Q: The target is an HTH merR-type domain-containing protein from Alloprevotella, possibly a single domain of it: MPDNTGKDLKMFYSISEVAEMFDVQPTLLRYWEKHFPQIAPKRLNRNVRQYTQDEINKIRVVYNLVKVRGLKLDAAAKLIKKNRGGEEKKTEVVTLLQDIREELLTIKDKLNQL

The starting nanobody, numbered sequentially along its chain, is: QVQLVESGGGLVQPGGSLRLSCAASGSISSLGIMGWYRQAPGKQRELVAHIKISGRANYADSVKGRFTISRDNAKNTVYLQMNSLKPEDTAVYYCNEVDPAVVLGLRPPGSSAGSWGQGTQVTVSS

In silico complex, binder last:
Amino acid sequence: MPDNTGKDLKMFYSISEVAEMFDVQPTLLRYWEKHFPQIAPKRLNRNVRQYTQDEINKIRVVYNLVKVRGLKLDAAAKLIKKNRGGEEKKTEVVTLLQDIREELLTIKDKLNQL
Amino acid sequence: QVQLVESGGGLVQPGGSLRLSCAASGSISSLGIMGWYRQAPGKQRELVAHIKISGRANYADSVKGRFTISRDNAKNTVYLQMNSLKPEDTAVYYCNEVDPAVVLGLRPPGSSAGSWGQGTQVTVSS
């Protein structure tokens, strides 16, 4: 969640709101749901999609593969399926290593000041 | 979660230019729509420009053609290039994440998804 005071925390987004975030049409998001089963927003009253931040993050992965990297849908789906968990673990490991490096640099700086 | 700090304001003559910066403490690429707002004395805060994850930008009619919003993920910064400045542009300028409901017209233009910083003063005066 972004840093927010004076505003209600938003738990759910509509398909139109998500489409605006990514500058795509809602029809594309519906089409991606058919090709990427991990994108599964809940349906309120049988027809109204509710997207959580978790669903938006899944859409962001697809957006990056298809729109930024230019992969075709089937190639992107195969990549996601083949690397399920691996992409998340790689990101977690890189983040952890960066955090450790920053801590070590901070300790080094403090020792140099003694 | 993400702190935003505005800078680059100042005093400038009509027809002049300024470039505002919005520095983020976290990754700005993980945020949704980013926007610049302004609040003139005695007026409500208004959304002046916004930029989507795609890089598509939109502008209020009053600044269209004169202002350019951009984001630089490598520098973790959002910019507002303001050209051909007018006295009517005098305001405190704020950077924030934009609720997509504002873009859709479902919420007032002054609404935001995040907390407000102190802003940066822009004064256009002869």

A: All structures and binding effects discussed here are computed predictions rather than measurements.

Q: The first candidate changes the starting design, our baseline, by V103Y. The binder's Val103, in the CDR3 loop, rests against the target's Glu20. Is this variant a stronger binder?

A: No, it is predicted to be weaker. It has no dependable placement on the target, so new contacts are unknown. Tyrosine's ring may be too bulky for the space beside Glu20.

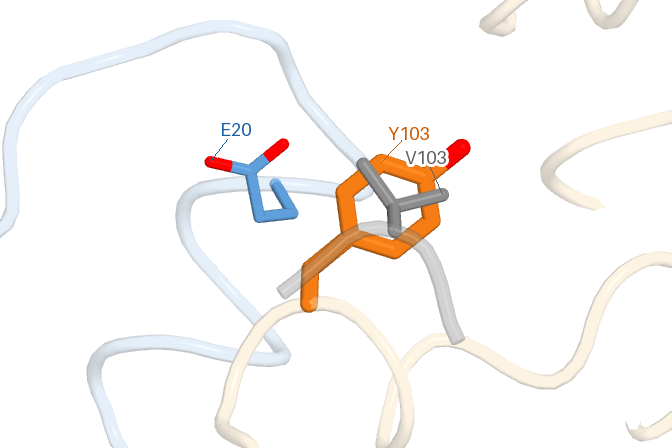
V103Y beside Glu20, with the old side chain gray, the new one orange and target residues blue. Each close-up shows one of several predicted models, with close polar atoms joined by dashes; the description keeps to bonds found in a majority of the models.

Q: The binder's Leu104, also in CDR3, lies against Ser16, Glu17 and Glu20 on a target helix. Where does L104F stand relative to the baseline?

A: Far behind in predicted binding, with no clear pose. Phenylalanine is also hydrophobic, so its flat, rigid ring perhaps fits this helix less well than leucine's branched tip.

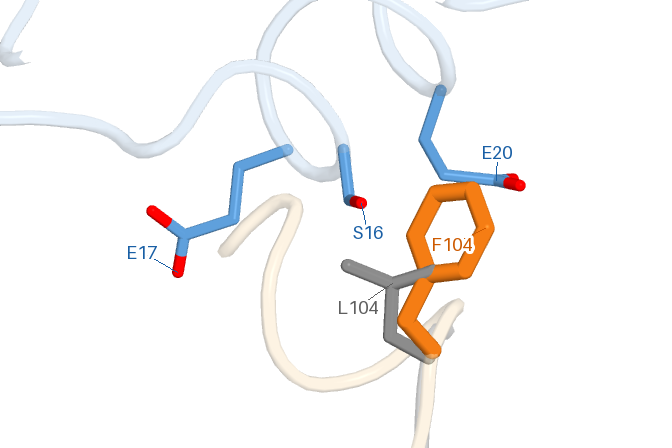
L104F with the target's Ser16, Glu17 and Glu20.

Q: Pro100 in CDR3 nestles against the target's Tyr13, Glu17 and Met21. Would P100F make the binder better?

A: Probably not; the prediction is much worse, and the docking is uncertain. Proline is compact and restricts the backbone, so replacing it may both spoil a close fit and loosen the loop.

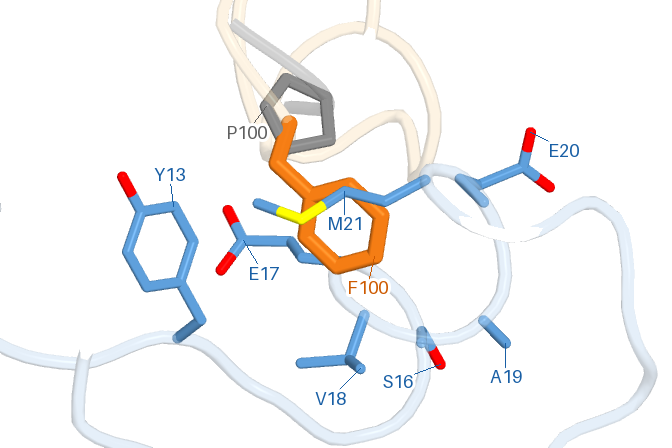
P100F among target residues including Tyr13, Glu17 and Met21.

Q: Asp99 in CDR3 forms a salt bridge with the target's Lys10 but also sits near its negatively charged Glu17. Will D99S let the binder engage more strongly?

A: No, less strongly in the prediction, and without a reliable pose. Serine removes the repulsion and the attraction together. The attraction, or aspartate's influence on loop shape, may matter more.

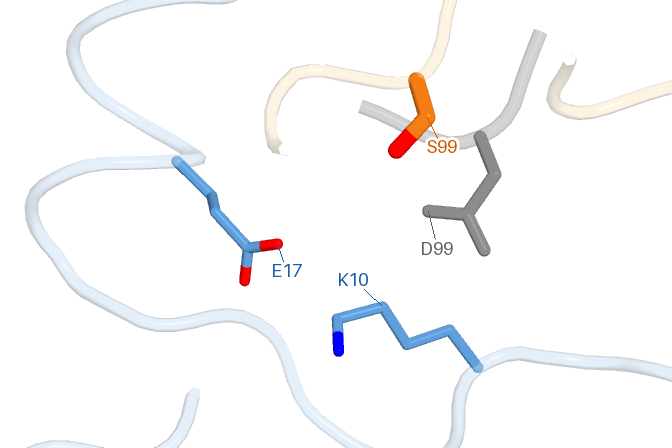
D99S with the target's Lys10 and Glu17.

Q: I need a binder at least as good as the baseline. Does D99P, replacing that same aspartate near the target's Lys10 and Glu17, clear that bar?

A: No, it is predicted to fall far short, and its position is unresolved. Proline also removes the charge, and placing it directly before the binder's Pro100 could force CDR3 into an awkward shape.

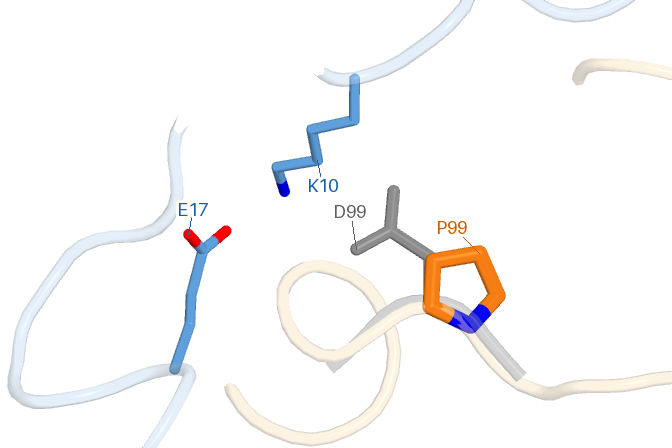
D99P with the target's Lys10 and Glu17.

Q: Next come I53V, S54L, P100K and A113H together. In CDR2, Ile53 touches the target's Met21 and Phe22, with a backbone hydrogen bond to Met21, while Ser54 hydrogen-bonds to its Asp23. In CDR3, Pro100 meets the target's Tyr13, Glu17 and Met21, and Ala113 has no regular partner. Does this bring about stronger binding?

A: No, predicted binding weakens sharply, and no convincing complex emerges. Leucine cannot make serine's side-chain hydrogen bond, and lysine lacks proline's rigidity, but the blame cannot be assigned to one mutation.

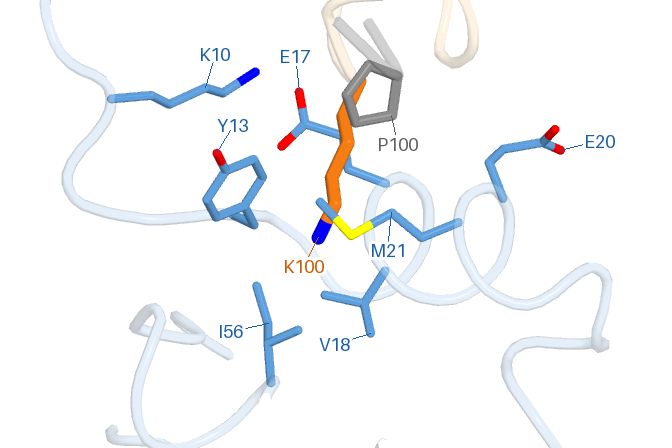
P100K among target residues including Tyr13, Glu17, Glu20 and Met21.

Q: Consider S54N, L104N, S112D and G114R. Ser54 bonds to the target's Asp23, and Leu104 covers its Ser16, Glu17 and Glu20. Ser112 and Gly114 in CDR3 make no lasting contact. Is this candidate a stronger binder?

A: No, it is predicted to be much weaker, with no trustworthy pose. Losing leucine's nonpolar surface is a plausible cause, since even glutamates offer carbon stems to pack against, though the other mutations may contribute.

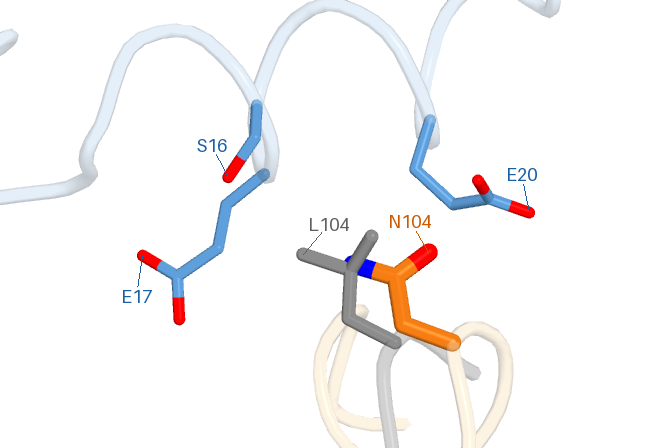
L104N with the target's Ser16, Glu17 and Glu20.

Q: Gly110 in CDR3 has no consistent contact with the target. Where does G110P stand against the baseline?

A: Ahead in predicted binding, so it becomes the baseline. The pose shifts, yet Pro110 has no consistent contact either, leaving the gain unexplained by direct interactions. Swapping flexible glycine for proline may help hold the long loop in a useful shape.

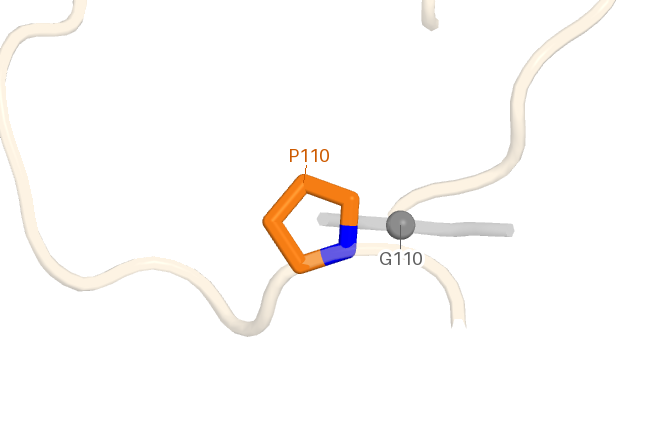
G110P, with no target residue close enough to be drawn.

Q: With Pro110 carried forward, take S30I, I33V, R56T and V98P. In CDR1, Ser30 hydrogen-bonds to the target's Asn57, and Ile33 leans on its Glu20 and Met21. Arg56 in CDR2 forms a salt bridge with the target's Asp23, while Val98 in CDR3 lacks a stable contact. Would these improve the binder?

A: Probably not; the prediction is far worse and leaves the pose in doubt. The set removes a hydroxyl and a positive charge, trims a packing side chain and constrains the backbone. Any of these could be costly.

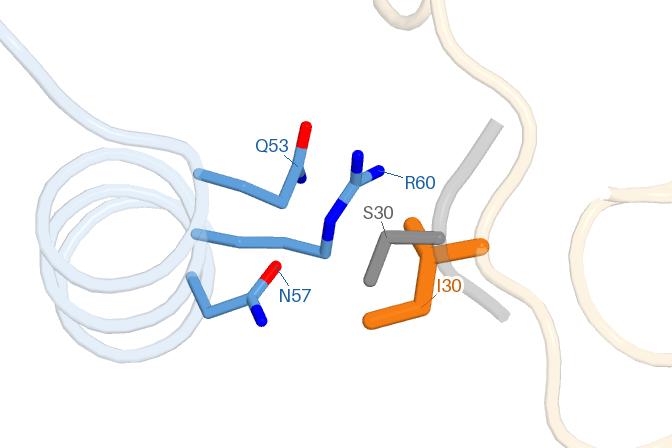
S30I near the target's Gln53, Asn57 and Arg60.

Q: Ile28 in CDR1 makes no persistent contact with the target. Will I28Q let the binder engage more strongly?

A: No, less strongly according to the prediction. The binder moves, and Gln28 finds no lasting partner either. The contacts do not explain the loss.

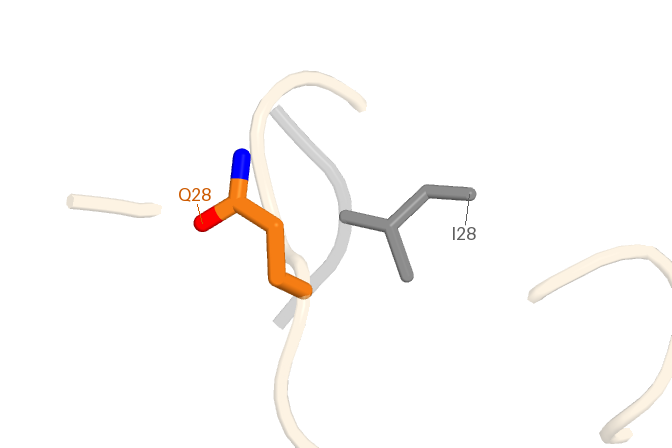
I28Q, with no target residue near enough to show.

Q: Another candidate combines I33V, I53E, E97L and S115N. Ile33 touches the target's Glu20 and Met21, and Ile53 its Met21 and Phe22. Glu97 and Ser115 in CDR3 have no regular partners. Does it at least match the baseline?

A: No, it falls far short in the prediction, with no settled binding position. Glutamate at binder position 53 would put a charge against a hydrophobic patch on an already acidic face. That is a reasonable suspect, although its effect is not isolated.

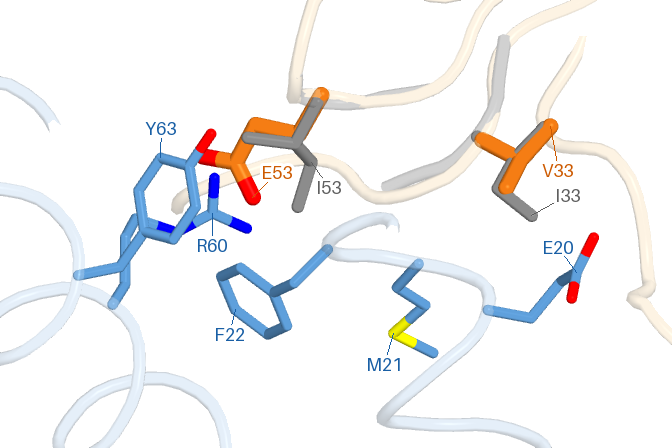
I53E and I33V with target residues including Glu20, Met21, Phe22 and Tyr63.

Q: Lys52 in CDR2 lies against the target's Glu20 and Asp23, forming salt bridges with both. Does K52M bring about stronger binding?

A: No, predicted binding drops steeply, and the pose becomes unreliable. Methionine is similarly long and flexible but neutral, which suggests that the positive charge is what suits this acidic spot.

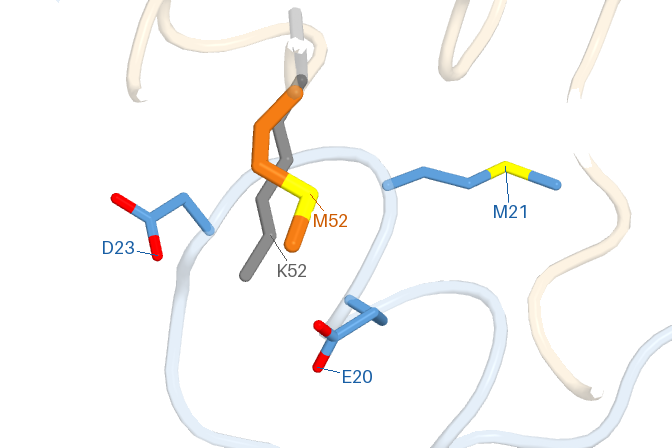
K52M with the target's Glu20, Met21 and Asp23.

Q: Now take S30L, S54N, L104A and G114R. Ser30 bonds to the target's Asn57, Ser54 rests on its Asp23, and Leu104 meets its Ser16, Glu17 and Glu20. Gly114 has no steady partner. Is this a stronger binder?

A: No, it is predicted to be far weaker, and cannot be placed with confidence. Alanine would give up most of leucine's packing surface. However, S54N and G114R also appear in an earlier weaker candidate, so the cause remains open.

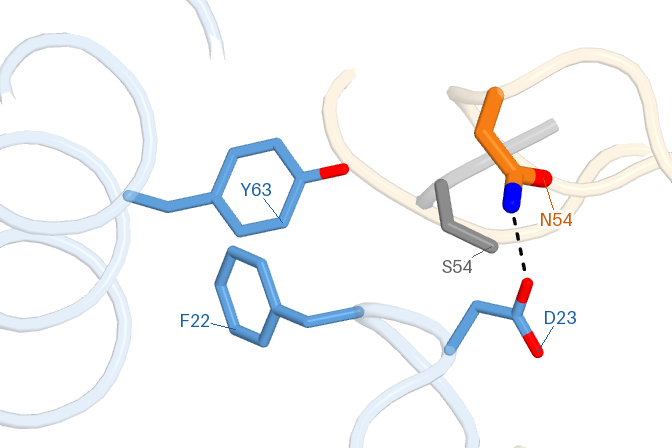
S54N near the target's Phe22, Asp23 and Tyr63.

Q: What about G32Y, R56Y, D99L and P100Q? Gly32 in CDR1 grazes the target's Arg60, while Arg56 and Asp99 pair with its Asp23 and Lys10, respectively. Pro100 sits against its Tyr13, Glu17, Glu20 and Met21. Where does this candidate stand?

A: Far behind the baseline in predicted binding, with no well-defined complex. Removing those charge pairs and the proline probably disturbs both CDR2 and CDR3, but the individual costs cannot be separated.

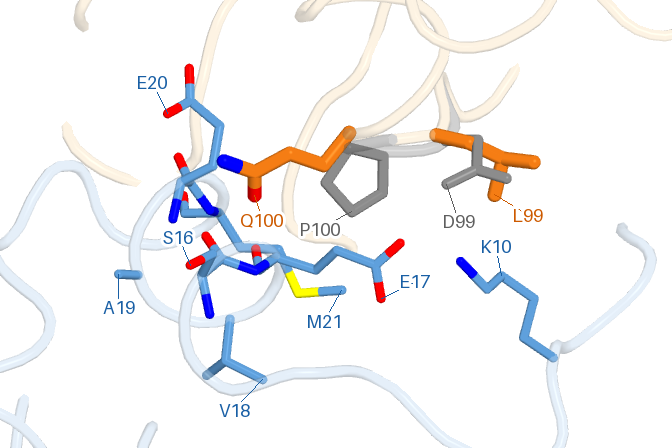
P100Q and D99L with target residues including Lys10, Glu17, Glu20 and Met21.

Q: Would L104H, replacing the leucine against the target's Ser16, Glu17 and Glu20, make the binder better?

A: Probably not; the prediction looks much worse and offers no credible pose. Histidine could in principle hydrogen-bond to a glutamate. Yet together with the phenylalanine, asparagine and alanine candidates, this suggests that the site favors leucine's size, shape and nonpolar character.

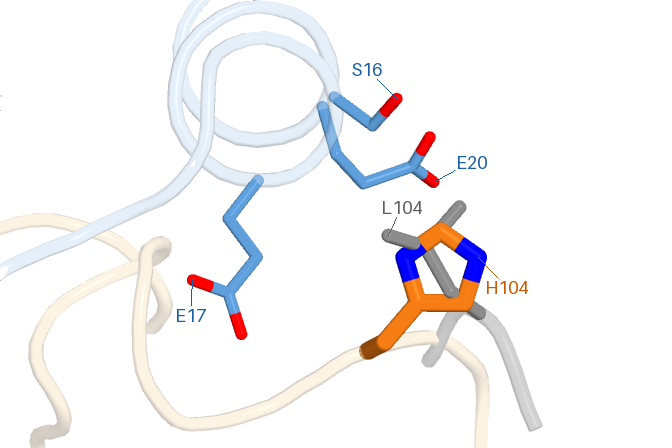
L104H with the target's Ser16, Glu17 and Glu20.

Q: The next candidate carries I28Q and S29F in CDR1, plus L106K and R107Q in CDR3. Ile28, Ser29 and Leu106 have no sustained target contacts, while Arg107 sits near the target's likewise positive Lys10. Will it engage more strongly?

A: Yes, more strongly in the prediction, and all four mutations join Pro110 in the baseline. None of the new side chains makes a sustained contact. The pose shifts, and the binder's Ile53 gives up its packing and backbone bond with the target's Met21 while gaining contact with Tyr63.

Removing the repulsion from the target's Lys10 may help, but no mutation can be credited individually. I28Q alone is predicted to weaken binding, so either its companions outweigh it or its effect depends on them.

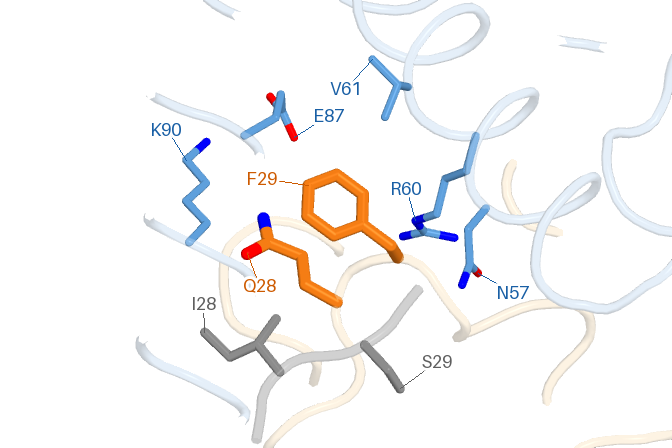
S29F and I28Q with target residues including Asn57, Arg60, Val61 and Lys90.

Q: In this baseline, Arg56 still lies against the target's Asp23 and forms a salt bridge with it. Does R56M clear the bar?

A: No, it is predicted to fall far short. Met56 still touches Asp23 but cannot pair with its charge, and the binder's Ser54 loses its hydrogen bond and packing there too. As the pose moves, the binder's Lys52 packs against the target's Glu20, and Ile53 trades the target's Tyr63 for its former Met21 contacts. These gains apparently cannot replace the polar interactions around Asp23.

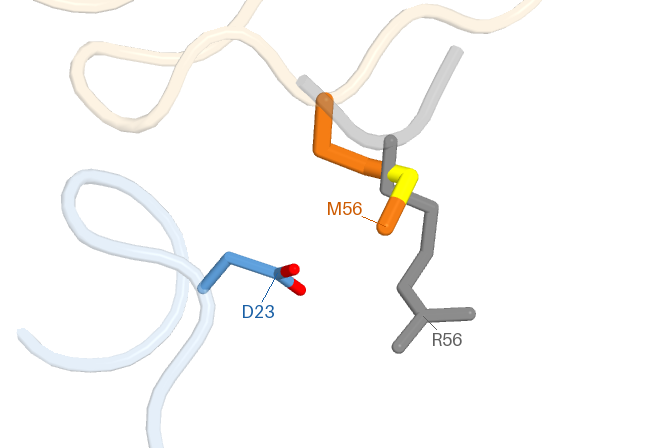
R56M beside the target's Asp23.

Q: Take Q28I, S30G, L31I and R56T. In CDR1, Gln28 has no regular contact, while Ser30 and Leu31 only brush the target's Arg60. Arg56 pairs with its Asp23. Does this set bring about stronger binding?

A: No, predicted binding weakens. In a shifted pose, Thr56 hydrogen-bonds to the target's Asp23, and the backbones of Gly30 and Phe29 bond to its Arg60 and Asn64, respectively. Ile28 grazes the target's Arg69 and Val94, Ile31 brushes its Arg60, and Leu104 reaches its Tyr13.

Meanwhile, the binder's Ile33 leaves the target's Met21. Lys52 stops packing against the target's Asp23 and exchanges its Glu20 salt bridge for a hydrogen bond to that residue's backbone. The new hydrogen bonds seem not to make up for the lost salt bridges, though no single mutation is shown to be responsible.

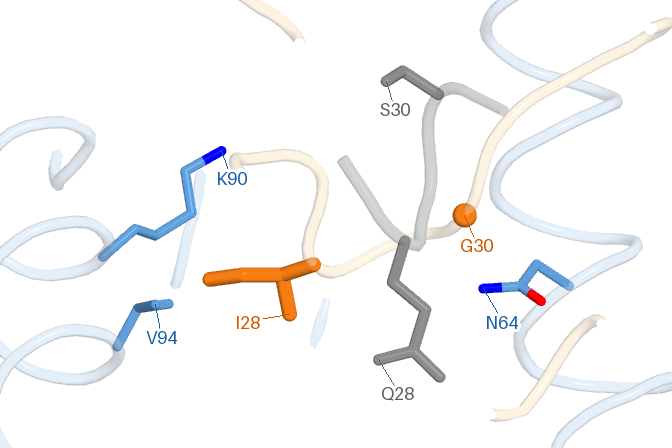
Q28I and S30G with the target's Asn64, Lys90 and Val94.

Q: The binder's Val103 now only skims the target's Glu20. Is V103N a stronger binder?

A: No, it is predicted to be much weaker, with no secure pose. So light a contact does not explain the drop. Since tyrosine also fares poorly here, valine may help shape the loop that presents Leu104.

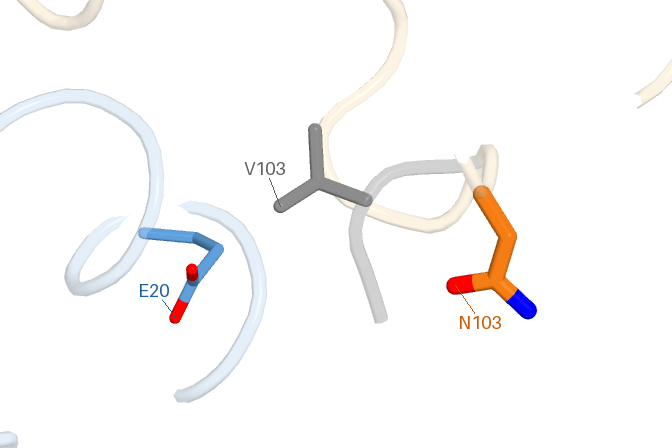
V103N beside the target's Glu20.

Q: Which design is best overall?

A: The one carrying I28Q, S29F, L106K, R107Q and G110P. Its predicted binding is far better than the start's, although the modelled interface is only moderately certain. Its sequence is: QVQLVESGGGLVQPGGSLRLSCAASGSQFSLGIMGWYRQAPGKQRELVAHIKISGRANYADSVKGRFTISRDNAKNTVYLQMNSLKPEDTAVYYCNEVDPAVVLGKQPPPSSAGSWGQGTQVTVSS

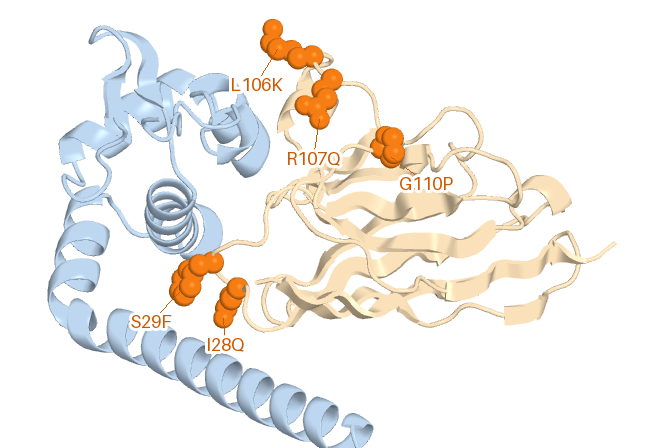
The whole final complex, with the target pale blue, the binder pale orange and side chains that differ from the start as orange spheres.

Q: What does this target want from a binder?

A: The predictions favor positive charge facing the target's Glu20 and Asp23. The binder's Lys52 pairs with both, Arg56 pairs with Asp23, and the small hydroxyl side chain of Ser54 adds a hydrogen bond there.

They also favor compact nonpolar side chains around those charges. The binder's Ile33 meets the target's Glu20 and Met21, Ile53 its Phe22 and Tyr63, Pro100 its Tyr13, Glu17 and Met21, and Leu104 its Ser16, Glu17 and Glu20. Evidence for the isoleucines and serine is weaker, because they change only alongside other residues.

The predicted gains come from positions outside this core, through a proline in CDR3 and a combined change that removes a positive charge near the target's Lys10. The predictions argue against neutralizing binder positions 52 or 56, putting aromatic rings at 100, 103 or 104, or making 103 or 104 polar. They also favor keeping the binder's Asp99, although it ends up near the target's Glu17 without its original salt bridge to Lys10.